# Recognition of HypA by a designed minibinder

Target, the hydrogenase nickel incorporation protein HypA from Gammaproteobacteria: MHEQSLIKNLIEKIRQLSADEDGKVVGVKLRLGALAHISPSHLREHFEQEIFGTALEGLRLEIEVLTDIHHAEAQDIVLENLQFEARDGQ

Starting minibinder, 91 residues: NPPPGEVPKFIRDENGNVPVRGMRIVFNENDESPIVELSLESSSREFLERVVERYRKKAGIPESAVEIEREGDRYIARIRMPDELFEKILQ

The two are predicted to dock like this:
């Protein structure tokens, strides 16, 4: 698995989940496993590079770093939450 | 109503707008196919049963991968599937 490919998949999923042109993602929460082969700083850097110049640019990225190497998701990156801009009349 | 600034996501597909209580997508660096853990919420068990049945048929999801539980005056359907099957639901 190449880390750039993984990050592109992640961002594509975010796009699919916000596929309405009226919806805008303003926040993303990720969880990074303790044994994942990418550091939090590299994950943030690559993520921000991939969204630069796109509709997702400027969203708030939160990364929760797990420290428990025995956690069931210790080798995973998990998309935990998407936050959308509130719309009038919802 | 959801709090201001935080809006529940819904899935827009051939079933209409299906409210999503929660969604987690687990990306495994050693596995090429992410796992989607989807939670749907409704006050109507029958609505959730119809939605789940359509997803199962469309994506080929076994009945054992779906649970519907009561939570107060609402029902929660929990569905776990590989991402490629989730993609079929979105089509």
């Amino acid at each position: 698995m190449h880390e750039q490919s993984l990050i592109k998949n992640l961002i594509e999923k975010i796009r699919q989940l916000s596929a309405d042109e009226d919806g805008k993602v303003v926040g993303v929460k990720l969880r990074l496993g303790a044994l994942a082969h990418i550091s939090p700083s590299h994950l943030r850097e690559h993520f921000e590079q991939e969204i630069f110049g796109t509709a997702l640019e400027g969203l708030r990225l939160e990364i929760e770093v797990l420290t428990d190497i025995h956690h069931a998701e210790a080798q995973d990156i998990v998309l935990e939450n998407l936050q959308f801009e509130a719309r009038d009349g919802q | 109503n959801p709090p201001p600034g935080e809006v529940p996501k819904f899935i827009r597909d051939e079933n209409g707008n299906v409210p999503v209580r929660g969604m987690r997508i687990v990306f495994n660096e050693n596995d090429e196919s992410p796992i989607v853990e989807l939670s749907l919420e409704s006050s109507s068990r029958e609505f959730l049963e119809r939605v789940v049945e359509r997803y199962r048929k469309k994506a080929g999801i076994p009945e054992s991968a779906v649970e519907i539980e009561r939570e107060g005056d609402r029902y929660i359907a929990r569905i776990r599937m590989p991402d490629e099957l989730f993609e079929k639901i979105l089509q």

The site combines an exposed strand of HypA with a neighbouring helix. On the binder's third strand, Ile25 and Phe27 form backbone hydrogen bonds with target Leu79 and Ile77. The target helix presents Leu6, Leu10 and Leu17 alongside the polar Lys13 and Gln16, and meets both this strand and the binder's second helix.

All structures and binding outcomes here are computed estimates, not measurements. Each round makes its replacements in the running best, and they are carried forward only if predicted binding improves.

## The loops flanking the site

Round 1 introduces p.Glu6Arg + p.Lys9Glu, and predicted affinity falls below that of the starting design. Binder position 6 only grazes the target in either form. Binder Lys9 lies against target Leu17 and Phe84 and hydrogen-bonds to the Leu17 backbone, whereas Glu9 makes no lasting contact, which may account for the loss.

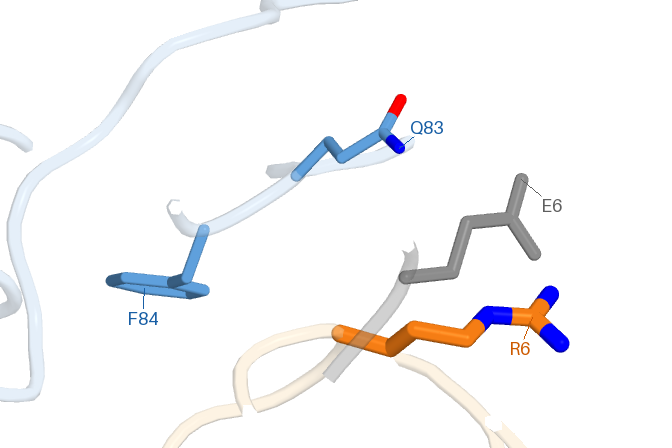
The p.Glu6Arg replacement near target Gln83 and Phe84, with the old side chain gray, the new one orange and target residues blue. Only one of the repeated predictions is pictured each time, with dashes for its possible hydrogen bonds; a bond that most other predictions lack is treated as absent in the text.

Round 2, p.Glu29Pro + p.Asn30Lys, gives a binder predicted to be on par with the running best. Binder Glu29 rests on target Ala36 and His37 and hydrogen-bonds to the His37 backbone. Proline exchanges these contacts for one with target Leu6, apparently an even trade, while binder position 30 remains unengaged.

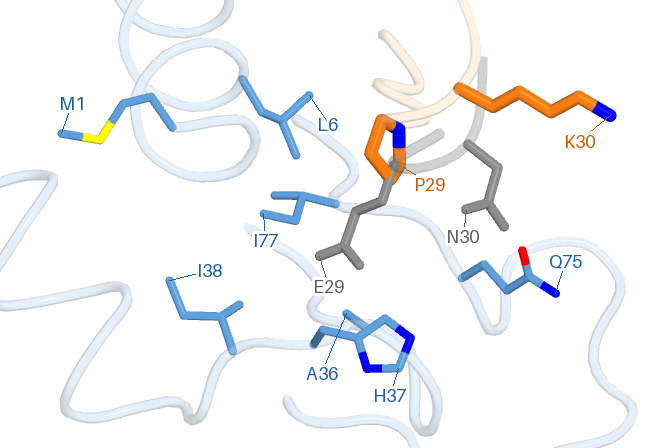
The p.Glu29Pro + p.Asn30Lys replacements, with target Leu6, Ala36 and His37.

With p.Lys9Glu + p.Phe86Tyr present in round 3, the binder's hold is expected to loosen sharply. Both original residues touch target Leu17, and the variant cannot be placed reliably. Added polarity around that leucine may be unfavorable, though the two replacements cannot be judged separately.

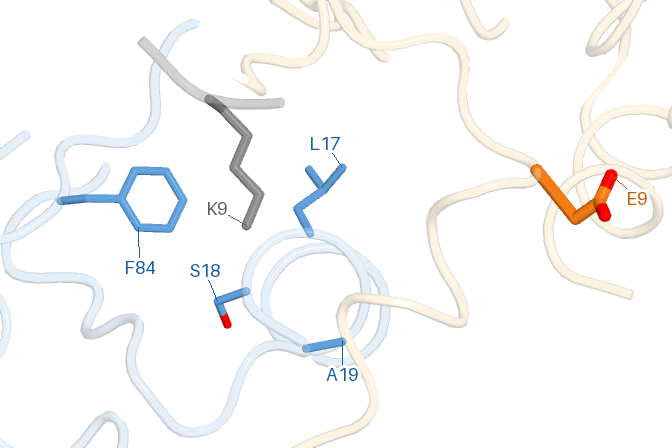
The p.Lys9Glu replacement laid onto the earlier design's pose, near target Leu17 and Phe84.

## Around target Lys13

In round 4, p.Asp83Gln + p.Glu87Tyr greatly weakens predicted affinity. Asp83 and Glu87, on the binder's second helix, both form salt bridges with target Lys13, and Glu87 also hydrogen-bonds to target Gln16. The replacements remove both charges, and no dependable model shows what, if anything, they offer in return.

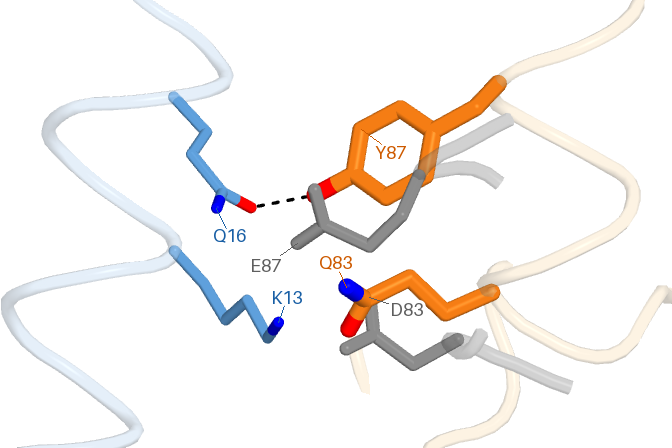
The p.Asp83Gln + p.Glu87Tyr replacements beside target Lys13 and Gln16.

Against HypA, round 5's p.Asp83Thr + p.Glu87Arg makes for a far worse predicted binder. The same acidic pair is removed, and arginine may add repulsion from target Lys13. This remains an inference, since the variant's placement is uncertain.

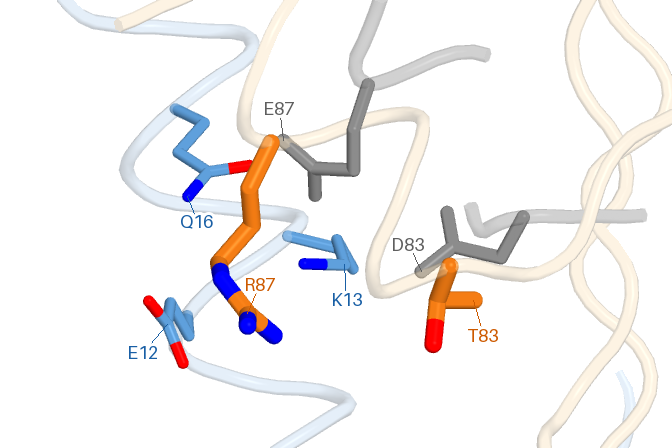
The p.Asp83Thr + p.Glu87Arg replacements, with target Glu12, Lys13 and Gln16.

Round 6 brings p.Phe27Ile + p.Glu87Tyr, with computed affinity much diminished. Binder Phe27 nestles among target Leu6, Asn9, Leu10, Lys13 and Ile77. The smaller, branched isoleucine probably fills this space poorly, and the loss of binder Glu87 may compound the effect. No trustworthy complex emerges to distinguish the two.

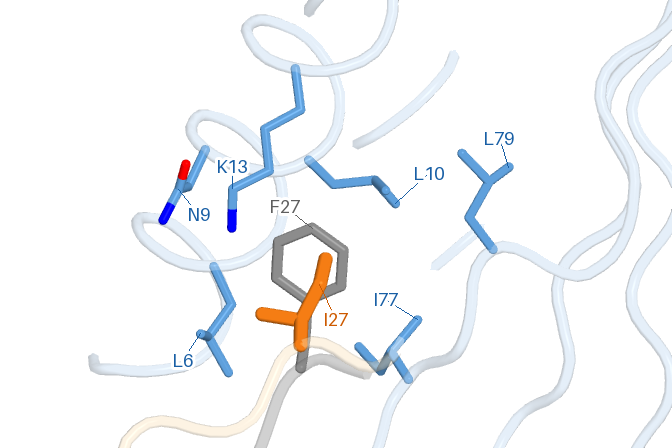
The p.Phe27Ile replacement among target Leu6, Asn9, Leu10, Lys13 and Ile77.

## The paired strand and the loop beyond it

Round 7, p.Val7Glu + p.Arg24Leu, yields a binder modelled as far looser than the running best. Binder Val7, in the N-terminal loop, touches target Ala86. Binder Arg24, on the third strand, forms salt bridges with target Glu73 and Glu80, although it also lies near the like-charged target Arg31. Leucine can pair with none of these charges, and the variant finds no convincing position.

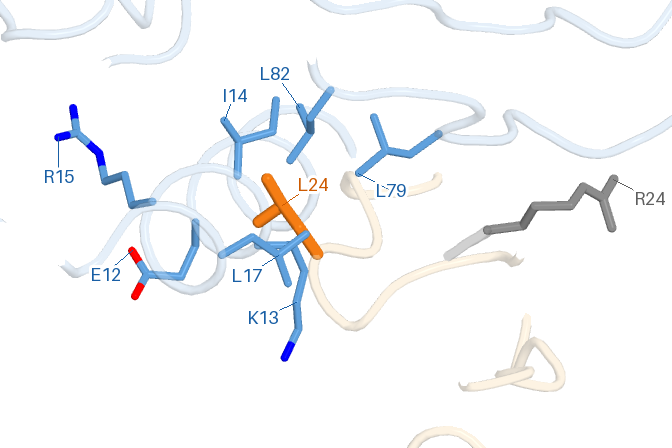
The p.Arg24Leu replacement laid onto the earlier design's pose, with target Lys13, Leu17, Leu79 and Leu82.

Given p.Arg24Glu + p.Glu29Phe in round 8, the hold is predicted to tighten. Binder Glu24 forms a salt bridge with target Arg31, at the price of lying near target Glu73 and Glu80. Binder Phe29 keeps the packing against target Ala36 and His37 and extends it to His2, Glu3, Leu6, Ile38 and Ile77. Elsewhere, binder Asp31 gains a hydrogen bond to target His2, while binder Lys9 loses its hydrogen bond to target Leu17 and its contact with Phe84.

An aromatic ring filling a partly hydrophobic pocket is a plausible source of the gain, but the charge reversal may contribute. Both replacements enter the running best.

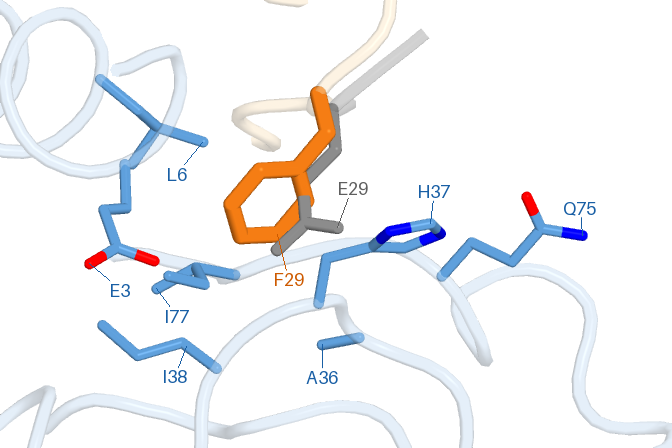
The p.Glu29Phe replacement among target Glu3, Leu6, Ala36, His37, Ile38 and Ile77.

In round 9, p.Pro4Tyr + p.Phe27Leu severely weakens modelled affinity. Binder Pro4 has no persistent target contact, so suspicion falls on the loss of the Phe27 ring from against the target helix. With no reliable structure, this only suggests that an aliphatic side chain is insufficient there.

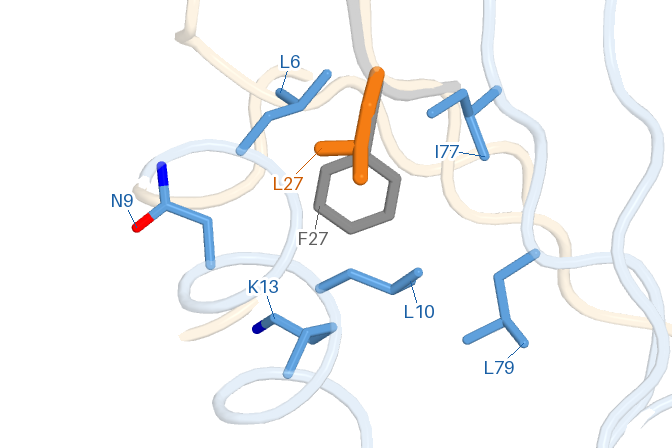
The p.Phe27Leu replacement, with target Leu6, Asn9, Leu10 and Lys13.

Round 10's p.Val26Ile + p.Glu87His makes for a worse predicted binder. On the binder's strand, Ile26 keeps valine's contacts with target Asp76 and Val78 but loses Glu73. Binder His87 gives up the salt bridge to target Lys13. The binder also shifts and loses its hydrogen bond to target His2, so several causes are possible.

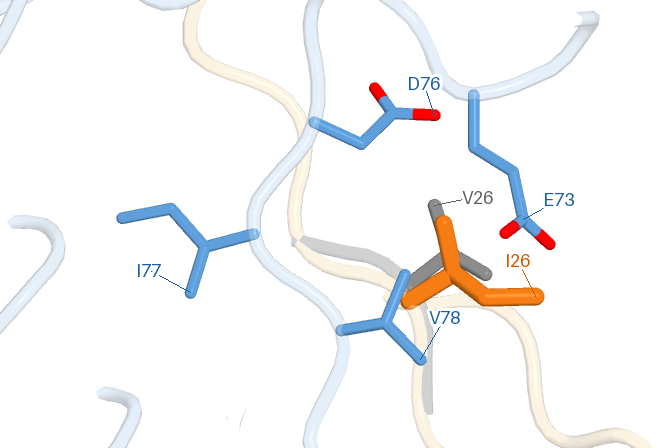
The p.Val26Ile replacement beside target Glu73, Asp76 and Val78.

Round 11 introduces p.Phe29Leu + p.Glu37Asn, and predicted affinity is roughly retained. In a shifted complex, binder Leu29 reaches only Leu6 and Ala36 of the target pocket. Asn37, on the binder's fourth strand, removes a negative charge near target Glu73. Either leucine suffices or reduced repulsion offsets the lost packing. The running best keeps Phe29 and Glu37.

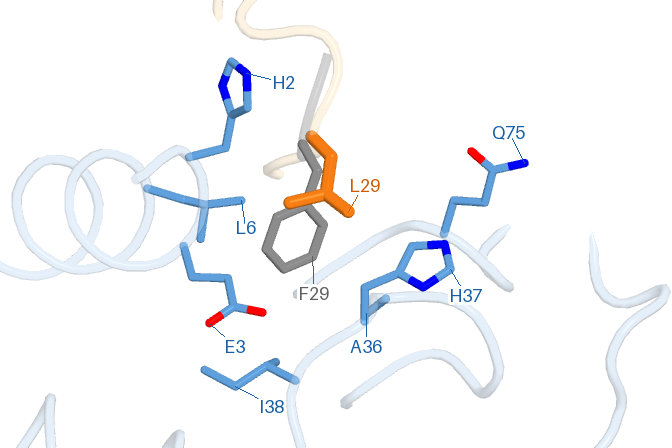
The p.Phe29Leu replacement, with target Leu6, Ala36, His37 and Ile38.

Round 12, p.Met23Ala + p.Phe29Lys, gives a binder expected to be much looser than the running best. Alanine trims a strand side chain that lies on target Leu17, and lysine substitutes a flexible charge for the pocket-filling ring. Both could cost nonpolar packing, but the new contacts cannot be established.

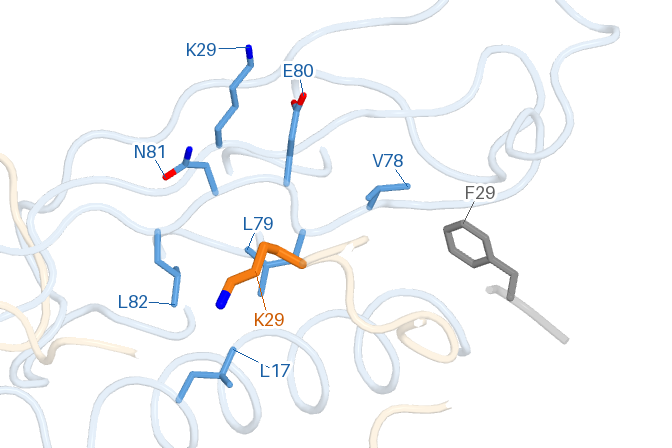
The p.Phe29Lys replacement laid onto the earlier design's pose, with target Leu17, Val78, Leu79 and Glu80.

With p.Glu6Gly + p.Phe29Lys in round 13, the computed hold loosens greatly. Binder Gly6 loses only glancing contacts with target Gln83 and Phe84. Binder Lys29 merely brushes target Leu6, and the shifted binder loses its hydrogen bond to target His2. The vacated pocket seems the larger cost.

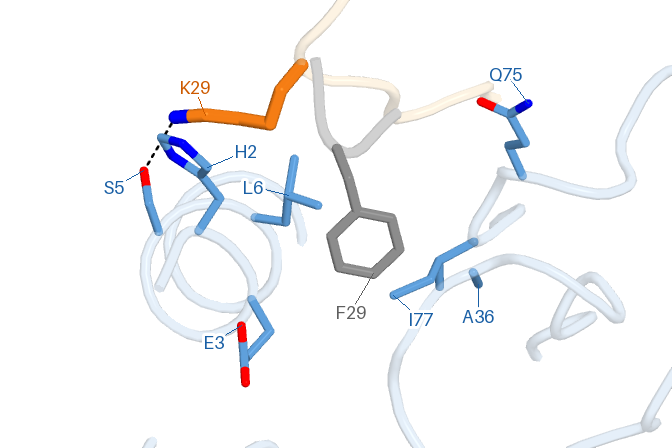
The p.Phe29Lys replacement near target His2, Glu3, Leu6 and Ala36.

In round 14, p.Phe27Tyr + p.Phe29Tyr sharply weakens predicted affinity. Both binder rings adjoin target Leu6, and each acquires a hydroxyl, which needs room and a hydrogen-bond partner when buried. One or both sites may fail to provide these, although the modelled complex is too uncertain to tell.

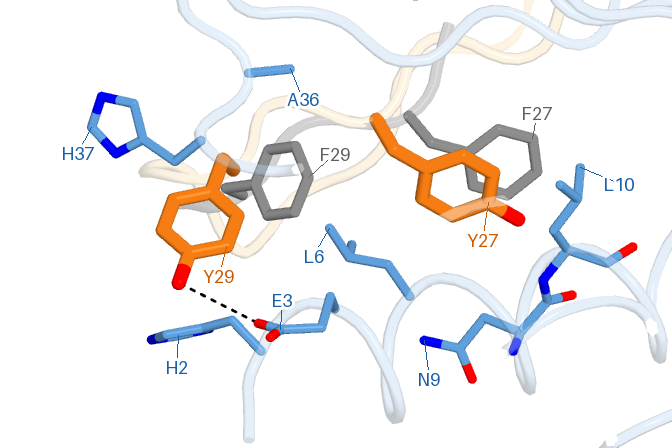
The p.Phe27Tyr + p.Phe29Tyr replacements, with target Leu6, Asn9, Leu10, Ala36 and His37.

## Around target Leu17 and across the strand

Round 15's p.Pro3His + p.Asp83Trp makes for a better predicted binder. Binder Trp83 spreads across target Lys13, Gln16 and Leu17 and hydrogen-bonds to Gln16. The salt bridges from binder positions 83 and 87 to Lys13 both disappear, suggesting that broad packing can stand in for charge pairing. Binder position 3 makes no sustained contact before or after, so tryptophan is the likelier contributor, though it is not tested alone. Both replacements are carried forward.

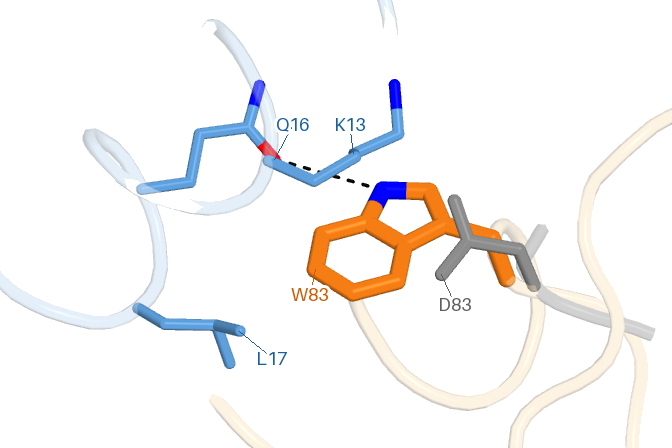
The p.Asp83Trp replacement beside target Lys13, Gln16 and Leu17.

Round 16 brings p.Pro8Met + p.Glu37Arg, with computed affinity about unchanged. Binder Met8 loses proline's faint contacts with target Leu17, Glu21 and Leu82. Binder Arg37 turns repulsion from target Glu73 into a salt bridge but approaches target Arg31. These effects may cancel, and neither replacement is kept.

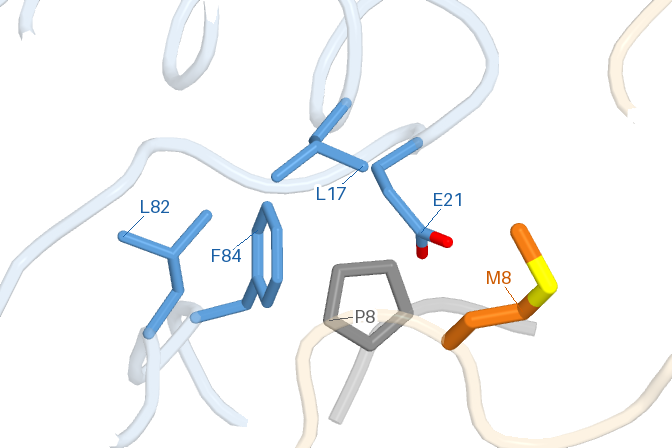
The p.Pro8Met replacement near target Leu17, Glu21, Leu82 and Phe84.

Round 17, p.Met23Asn + p.Phe29Met, produces a binder predicted to be far looser than the running best. Asparagine makes the side chain facing target Leu17 polar, while methionine lacks the flat, rigid surface of binder Phe29. Either could matter, as the variant has no well-defined placement.

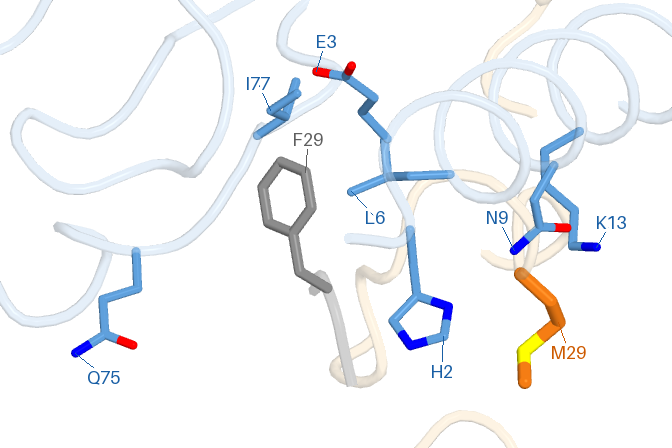
The p.Phe29Met replacement laid onto the earlier design's pose, with target His2, Glu3, Leu6 and Ile77.

## The margins of the interface

Given p.Glu24Met + p.Pro34Lys in round 18, the hold is expected to loosen. The binder sits differently, with Met24 touching target Asn81 and Gln83 and the salt bridge to target Arg31 gone. Binder Lys34, in a loop, loses proline's light contact with target Asn9 and Lys13. A charge at binder position 24 may therefore help align the strands.

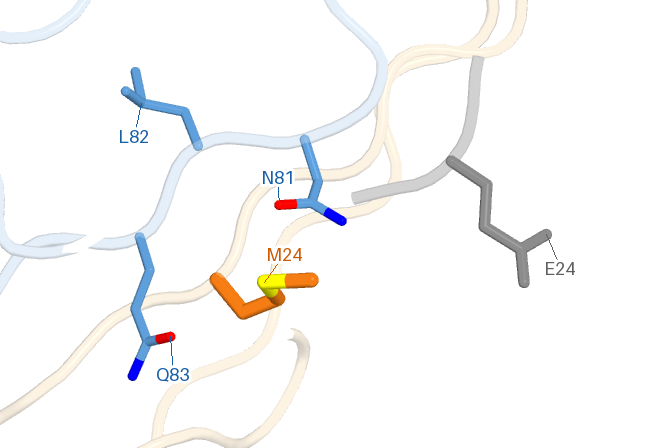
The p.Glu24Met replacement near target Asn81, Leu82 and Gln83, with the old binder laid onto the new pose.

In round 19, p.Glu6Gly + p.Asp31Asn improves predicted affinity, and both replacements are kept. Binder Glu6 only skims target Leu82 and Phe84, whereas the Gly6 backbone hydrogen-bonds to target Glu21. Binder His3 now pairs its backbone with target Phe84, and binder Pro2 meets target Val26. Binder Asn31 trades aspartate's packing against target His2 for a slight touch on Met1.

Glycine's flexibility may let the N-terminal loop settle onto the target. Its presence here also points to Lys29 as the main liability in round 13.

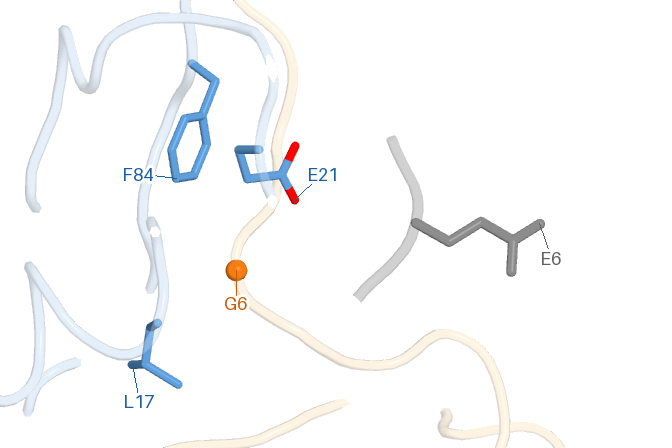
The p.Glu6Gly replacement near target Leu17, Glu21 and Phe84, with the old binder laid onto the new pose.

## The whole interface

The best design overall comes from round 19 and carries p.Pro3His + p.Glu6Gly + p.Arg24Glu + p.Glu29Phe + p.Asp31Asn + p.Asp83Trp. It is predicted to bind far better than the starting design, with a confidently modelled interface.

Final sequence: NPHPGGVPKFIRDENGNVPVRGMEIVFNFNNESPIVELSLESSSREFLERVVERYRKKAGIPESAVEIEREGDRYIARIRMPWELFEKILQ

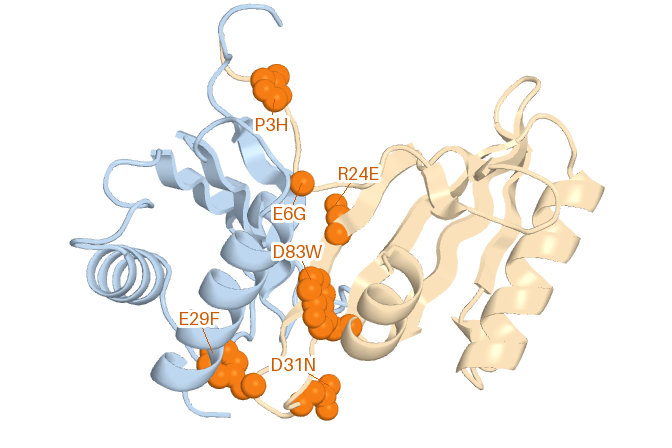
The final complex, with the target pale blue, the binder pale orange and side chains that differ from the start as orange spheres.

The predictions favor a binder strand paired through positions 25 and 27 with target Leu79 and Ile77, supported by aromatic side chains. Binder Phe27 lies against the target helix, Phe29 fills the pocket between target Leu6 and His37, and Trp83 covers target Lys13, Gln16 and Leu17. They also favor a binder with nonpolar Met23 beside target Leu17, acidic Glu24 facing target Arg31, and a flexible N-terminal loop whose backbone can pair with target Leu82 and Phe84.

Because replacements always come in pairs, the cautions are provisional. In the binder, the predictions disfavor replacing Phe27, putting lysine at 29, adding hydroxyls to both rings, shortening Met23, making position 24 nonpolar or reversing the charge of Lys9. Every variant lacking Glu87 also fares worse, even though its salt bridge is absent from the final model. Changing the charge at binder position 37 brings no evident predicted gain, perhaps because the target surface it faces mixes acidic and basic residues.